The surface this antibody covers is made mostly of loops and neighbouring helical residues, with aromatic side chains lying among polar and acidic ones. It belongs to a thioredoxin-like fold domain-containing protein from Bacillota.

Target sequence: MTELLYFRLNNCPYCRQAEKYLEELTEENPGYKSISIRYIDEDRQTELANSFDYWYVPCFFLRDKKLHEGAASKRDIKAVLDAADREISKTTAPSAR

Starting antibody Fv: VH: EVQLVESGGGLVQPGRSLRLSCTASGFLDDRFVMSWVRQAPGKGLEWVAEILRKYERGHTEYAESVKGRFTISRDDSKSIVYLQMNSLRTEDTALYYCTRSLRPGYDDDYIDDDDRDVWGKGTTVTVSS VL: DIQMTQSPSSVSASVGDRVTITCRASQSITNVLNWYQQKPGKAPKLLIYAASNLLSGVPSRFSGSGSGTDFTLTISSLQPEDFASYFCQQLYRFPRTFGGGTKVEME

Co-folded model of the target and the binder:
Amino acid sequence: MTELLYFRLNNCPYCRQAEKYLEELTEENPGYKSISIRYIDEDRQTELANSFDYWYVPCFFLRDKKLHEGAASKRDIKAVLDAADREISKTTAPSAR
Amino acid sequence: EVQLVESGGGLVQPGRSLRLSCTASGFLDDRFVMSWVRQAPGKGLEWVAEILRKYERGHTEYAESVKGRFTISRDDSKSIVYLQMNSLRTEDTALYYCTRSLRPGYDDDYIDDDDRDVWGKGTTVTVSS
Amino acid sequence: DIQMTQSPSSVSASVGDRVTITCRASQSITNVLNWYQQKPGKAPKLLIYAASNLLSGVPSRFSGSGSGTDFTLTISSLQPEDFASYFCQQLYRFPRTFGGGTKVEME
Repeated sequence: MTELLYFRLNNCPYCRQAEKYLEELTEENPGYKSISIRYIDEDRQTELANSFDYWYVPCFFLRDKKLHEGAASKRDIKAVLDAADREISKTTAPSAR
Repeated sequence: EVQLVESGGGLVQPGRSLRLSCTASGFLDDRFVMSWVRQAPGKGLEWVAEILRKYERGHTEYAESVKGRFTISRDDSKSIVYLQMNSLRTEDTALYYCTRSLRPGYDDDYIDDDDRDVWGKGTTVTVSS
Repeated sequence: DIQMTQSPSSVSASVGDRVTITCRASQSITNVLNWYQQKPGKAPKLLIYAASNLLSGVPSRFSGSGSGTDFTLTISSLQPEDFASYFCQQLYRFPRTFGGGTKVEME
């Protein structure tokens, strides 16, 4: 199952901002709820976080592809969700039906 | 209380090289971004370069005006940051500040606000024929 | 590059005056903006981060506001120690662009 990886810090105001946008966007388009998001706390899962090539939070990956790094606008978060939705659709739901 | 001391400035001719050093009196680690910011005489501030470490890896960024000519590096075991400046131009003439800041988005309740953003007194680079 | 347009470039004011300094970004930077104070012959000092967060030890007469492209630093009642230059800096994207500065000087 393909999941969106979200690297964050607990006391990060930019991460709280991104999480607010995730909530808003999901309310506006409930289709985003089908995206599996794995929250990875950099301070708690340090070894896992250090294995990924990023430097600033919030940071989003789909598999090994970085979708966004650093402070994020609502538009940035929407682009992350749209990219994840496209990739999940490719792997789980054949479009020719 | 962390202090940053820059050194290595001086008068050099265009086309020559110079290496600036920044010595921190305190510990450097992965929570901190080290940067160089310059100020030409009577002018405003210009961000030049920054370096962040995460584990054993470093990430660097440069202003376009210095990219390819300047190299930032750091040695956390010695608490030193360097700026190697090659192919110097007259427009590189400035007071060069070393800075230490918390990594963007990091907010540690145990860090004193006075330590969140620290600047040295600067070292002067003059590039003149 | 994100351009930061700071205004005014200078202001003459008296102790007790309300002083307002603005920065405008050429594109949205959300709230990722710092304000600095620089006194003559000294390094800049951070006053405000993330547009509105005052560092402890910074007097409450300083305040920051704004999000997106328009940002304001306000000094509600100017004190003698507030005569200085002020700079904004965006940290949303590289390069970490500064505004041109505002010199606050005694009338």

H: and L: mark the antibody's heavy and light chains, target residues have no prefix, and numbering is sequential along each chain. Every structure and outcome here comes from computation, not from an assay. Each trial mutates the template, meaning the best design so far, and only improvements are carried forward.

Trial 1. If the binder carries H:Tyr55→Trp, does its binding get stronger?

Prediction: No, it stays about the same. The mutation enlarges an aromatic side chain in CDR-H2, but neither version is placed reliably on the target, so contacts offer no explanation.

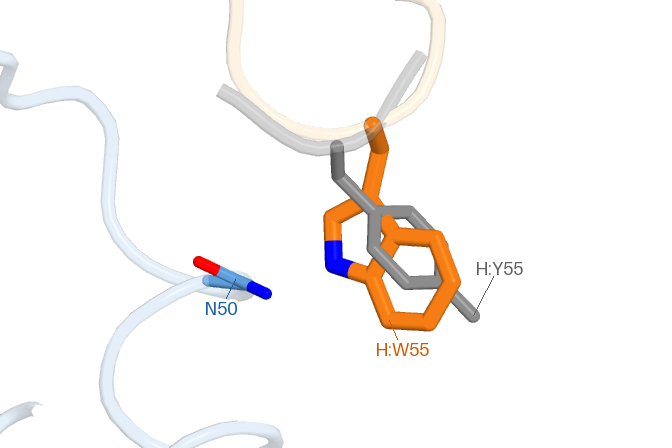
H:Tyr55→Trp near Asn50, with the old side chain gray, the new one orange and the target's residues blue. Here and below, any dashes link polar atoms that lie close in one sampled model; the text follows the consensus of the predictions, so the two can differ.

Trial 2. Can L:Arg93→Leu be regarded as beneficial for engaging the target?

Prediction: No, it is detrimental. CDR-L3 gives up a positive charge and hydrogen-bond donors, though the binding geometry is too uncertain to identify a lost partner.

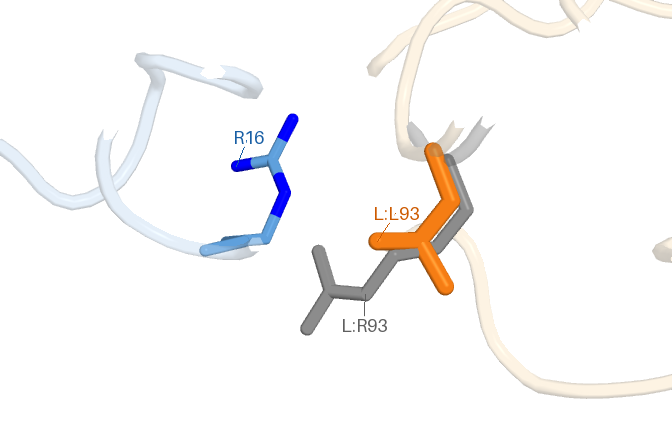
L:Arg93→Leu near Arg16, with the old binder laid onto the new pose.

Trial 3. Does the H:Arg57→Tyr variant retain less affinity than the template?

Prediction: Yes, it is expected to retain less. An aromatic ring replaces a flexible cation in CDR-H2; without a dependable pose, the cause remains open.

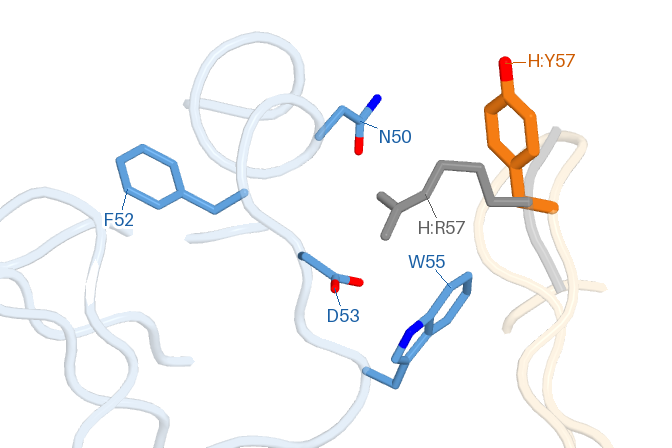
H:Arg57→Tyr with Asn50, Phe52, Asp53 and Trp55.

Trial 4. Is H:Arg53→Asn with H:Lys54→Arg likely to strengthen binding?

Prediction: No, the pair probably weakens it. CDR-H2 loses a positive charge overall, but the complex is still poorly defined, and neither mutation can be singled out.

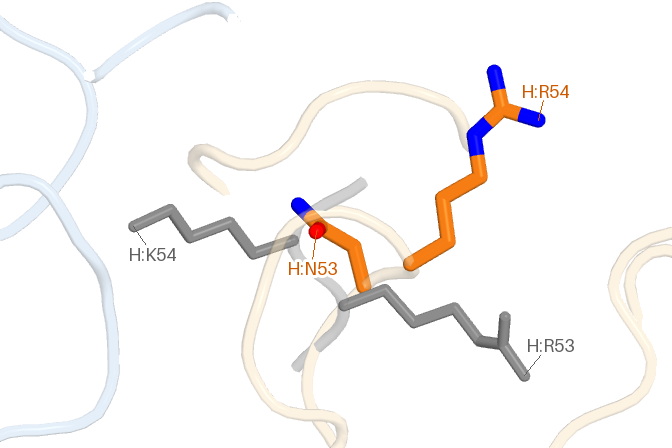
H:Arg53→Asn and H:Lys54→Arg, with the old binder laid onto the new pose.

Trial 5. If the binder carries H:Leu52→Ile, does its binding get stronger?

Prediction: Yes, modelled binding strengthens. A credible pose emerges, with this CDR-H2 isoleucine resting against Trp55 and Tyr56. Isoleucine branches closer to the backbone than leucine, which may suit those rings or steady the loop. This variant becomes the template.

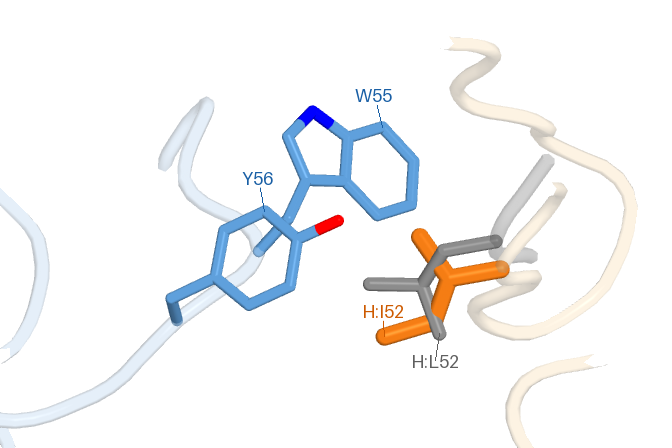
H:Leu52→Ile beside Trp55 and Tyr56.

Trial 6. Can H:Gly58→Phe with H:His59→Val be regarded as beneficial?

Prediction: No, the pair is severely detrimental. In the template's CDR-H2, the glycine grazes Trp55 and the histidine lies against Trp55 and Tyr56. The variant has no reliable placement. Added bulk, loss of the histidine ring, or both may be responsible.

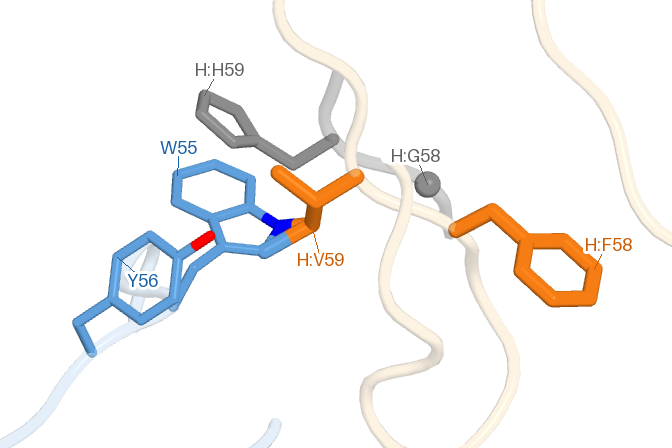
H:Gly58→Phe and H:His59→Val beside Trp55 and Tyr56.

Trial 7. Does the variant with H:Ile52→Val and L:Thr30→Ser retain less affinity than the template?

Prediction: No, its computed affinity is about the same. Valine, branched like isoleucine, still meets Trp55 and Tyr56. The CDR-L1 serine keeps the Ser73 contact and adds a hydrogen bond to Gln17, while L:Tyr49 gains contact with Pro13. These additions bring no clear benefit, so the template stands.

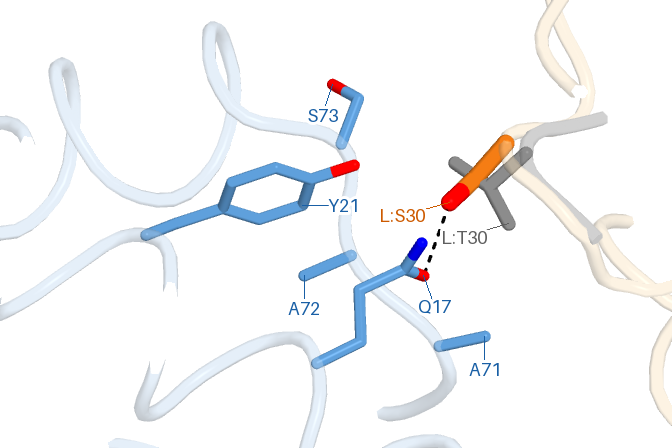
L:Thr30→Ser with Gln17, Tyr21 and Ser73.

Trial 8. Is H:Arg57→Leu with H:Asp107→Ile likely to strengthen binding?

Prediction: No, the pair is probably neutral. Leucine stays against Trp55 but gives up arginine's salt bridge to Asp53 and hydrogen bond to the Asn50 backbone. In CDR-H3, isoleucine makes fuller contact with Asn11 than aspartate does, possibly offsetting the loss.

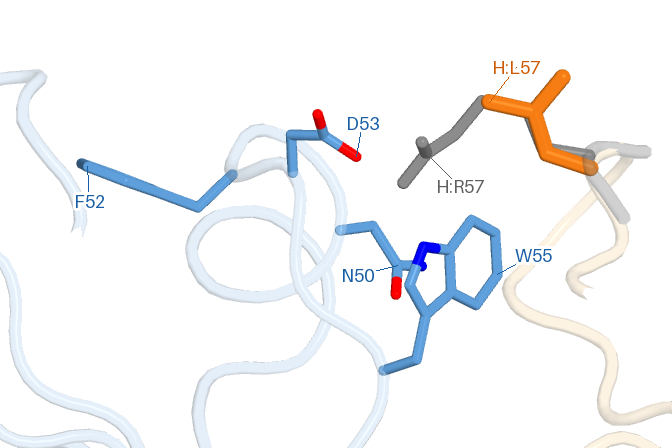
H:Arg57→Leu with Asn50, Phe52, Asp53 and Trp55.

Trial 9. If the binder carries H:Arg57→Val and L:Ala50→Leu, does its binding get stronger?

Prediction: No, it stays about the same. Valine likewise keeps only the Trp55 contact, and the CDR-L2 leucine meets Pro13 and Tyr14 as alanine does. The arginine's polar bonds seem dispensable in this combination too.

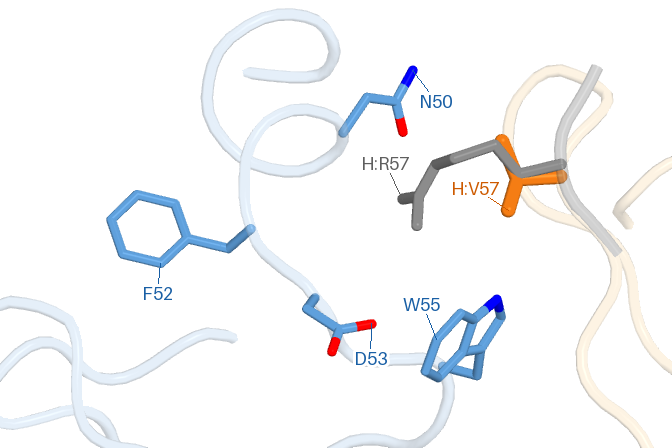
H:Arg57→Val with Asn50, Phe52, Asp53 and Trp55.

Trial 10. Can H:Tyr55→Lys with H:Gly58→Asp be regarded as beneficial?

Prediction: Yes, the pair is beneficial. Lysine only brushes Asn50, where tyrosine makes fuller contact, and aspartate skims Trp55 as glycine does. These contacts do not explain the gain; altered charge or CDR-H2 conformation might. Both mutations enter the template.

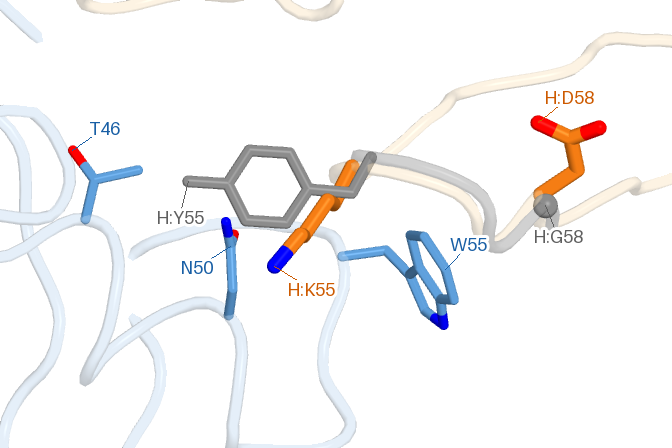
H:Tyr55→Lys and H:Gly58→Asp with Thr46, Asn50 and Trp55.

Trial 11. Does the variant with H:Arg103→Tyr and L:Tyr49→Phe retain less affinity than the template?

Prediction: Yes, it is expected to retain far less. The CDR-H3 arginine forms a salt bridge with Glu42 and a hydrogen bond to the Trp55 backbone; tyrosine instead leans on Leu9, Tyr56 and Val57. The framework mutation loses the Pro13 contact. H:Lys54 picks up Glu42 but releases the Ala49 and Phe52 backbones, and H:Arg57 releases that of Asn50. The new packing seems a poor substitute for this polar network, though neither mutation is tested alone.

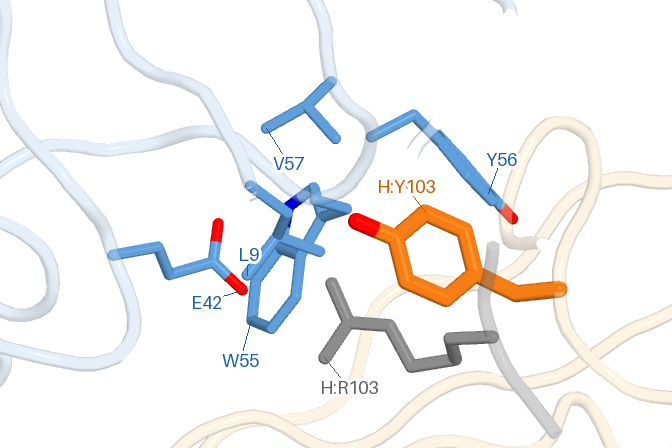
H:Arg103→Tyr with Leu9, Glu42, Trp55, Tyr56 and Val57.

Trial 12. Is H:Arg57→Gln with H:Gly105→Val likely to strengthen binding?

Prediction: No, the pair probably weakens it greatly, and the pose becomes uncertain. The template's arginine engages Asp53, Trp55 and the Asn50 and Phe52 backbones, while the CDR-H3 glycine lightly touches Leu9, Asn11 and Cys12. Since some earlier pairs tolerate losing this arginine, crowding or loop strain from valine is plausible, but unproven.

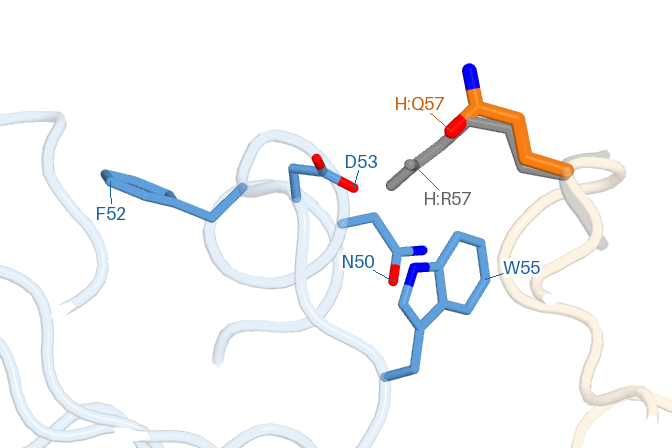
H:Arg57→Gln with Asn50, Phe52, Asp53 and Trp55.

Trial 13. If the binder carries H:Lys54→Asp and H:Pro104→Val, does its binding get stronger?

Prediction: No, modelled binding weakens sharply, leaving no trustworthy pose. The CDR-H2 lysine lies along Asn50 and Trp55 and donates hydrogen bonds to the backbones of Ala49, Phe52 and Tyr54, which aspartate cannot do. The proline rests on Tyr14 and may stiffen CDR-H3. Either loss could matter.

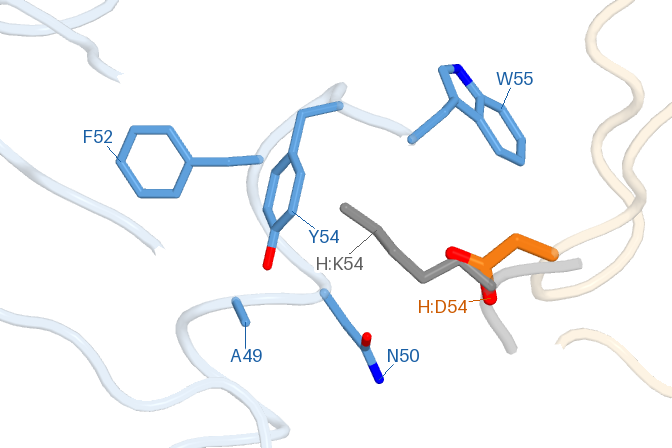
H:Lys54→Asp with Ala49, Asn50, Phe52, Tyr54 and Trp55.

Trial 14. Can H:Ile52→Leu with H:Lys54→Arg be regarded as beneficial?

Prediction: No, the pair is detrimental. Leucine still meets Trp55 and Tyr56. Arginine keeps the Tyr54 backbone bond but trades those to Ala49 and Phe52 for bonds to Glu42 and Asn50. Among other shifts, H:Arg57 loses its backbone bonds and H:Pro104 moves from Tyr14 to Tyr56. The cost may come from this rearrangement or from reversing trial 5.

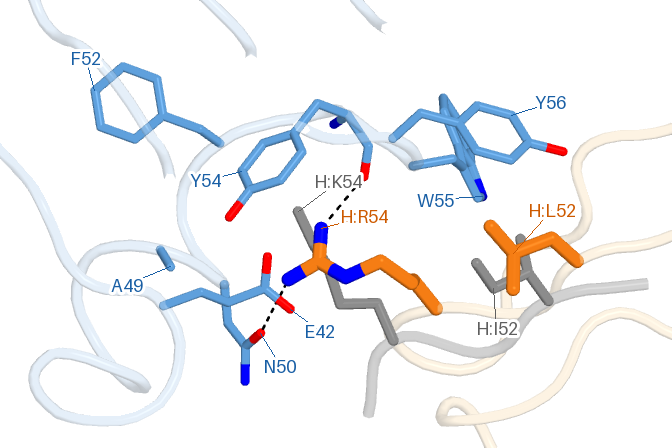
H:Ile52→Leu and H:Lys54→Arg with Glu42, Asn50, Tyr54, Trp55 and Tyr56.

Trial 15. Does the variant with H:Val33→Ile and H:Arg53→Lys retain less affinity than the template?

Prediction: No, it is expected to hold more. The CDR-H1 isoleucine just reaches Tyr56, whereas valine has no consistent contact. The CDR-H2 lysine grazes Trp55 as arginine does. Such faint contacts leave the gain largely unexplained. Both mutations enter the template.

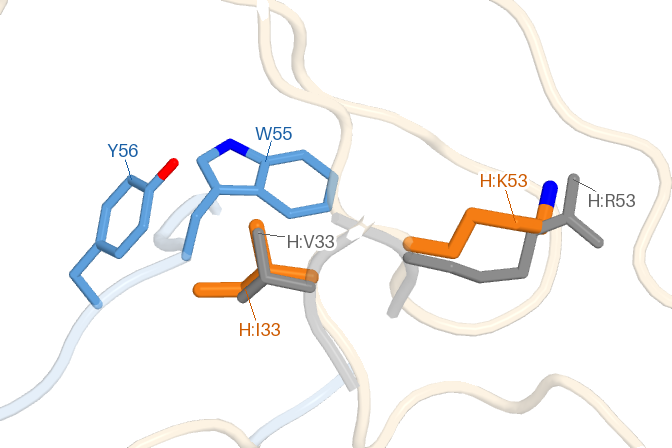
H:Val33→Ile and H:Arg53→Lys beside Trp55 and Tyr56.

Trial 16. Is H:Ile52→Met with H:Arg103→Trp likely to strengthen binding?

Prediction: No, the pair probably weakens it greatly, and the antibody is no longer placed reliably. Flexible methionine replaces the branched side chain at Trp55 and Tyr56, and tryptophan cannot reproduce the Glu42 salt bridge. The parallel with trial 11 suggests, without isolating it, that the arginine matters.

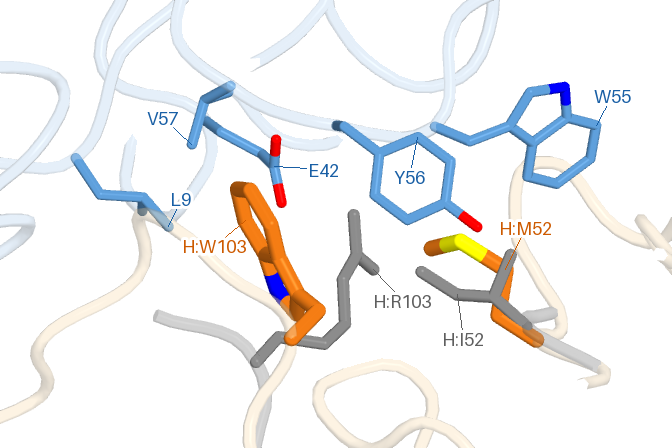
H:Ile52→Met and H:Arg103→Trp laid onto the earlier design's pose, near Glu42, Trp55 and Tyr56.

The best design comes from trial 15 and carries H:Val33→Ile, H:Leu52→Ile, H:Arg53→Lys, H:Tyr55→Lys and H:Gly58→Asp. Its predicted binding is far better than the starting design's, with moderate confidence in the interface.

Final design: VH: EVQLVESGGGLVQPGRSLRLSCTASGFLDDRFIMSWVRQAPGKGLEWVAEIIKKKERDHTEYAESVKGRFTISRDDSKSIVYLQMNSLRTEDTALYYCTRSLRPGYDDDYIDDDDRDVWGKGTTVTVSS VL: DIQMTQSPSSVSASVGDRVTITCRASQSITNVLNWYQQKPGKAPKLLIYAASNLLSGVPSRFSGSGSGTDFTLTISSLQPEDFASYFCQQLYRFPRTFGGGTKVEME

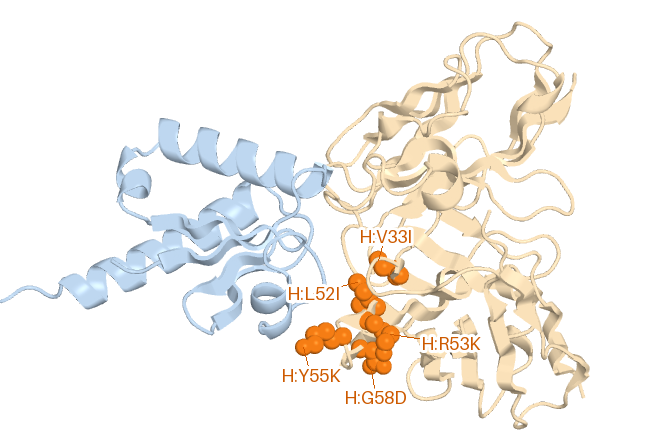
The final complex, with the target pale blue, the binder pale orange and the side chains that differ from the start as orange spheres.

The predictions favor a binder that surrounds Trp55 and Tyr56 with a β-branched hydrophobic side chain at H:52, rings at H:His59 and L:Phe94, and a hydrogen bond from H:Glu50. Beside this patch they favor positively charged donors: H:Lys54 for the target's backbone and H:Arg103 for Glu42. H:Arg57 pairs with Asp53, although leucine or valine is tolerated there in the combinations tried. Elsewhere, H:Pro104, L:Val32 and L:Ala50 give Tyr14 nonpolar cover, while L:Tyr92 and L:Arg93 bond to Asp76.

The predictions argue against leucine at H:52 or L:93 and tyrosine at H:57. On the evidence of paired mutations only, they also discourage aromatics at H:103, aspartate or arginine at H:54, valine at H:104 or H:105, and phenylalanine at H:58 together with valine at H:59.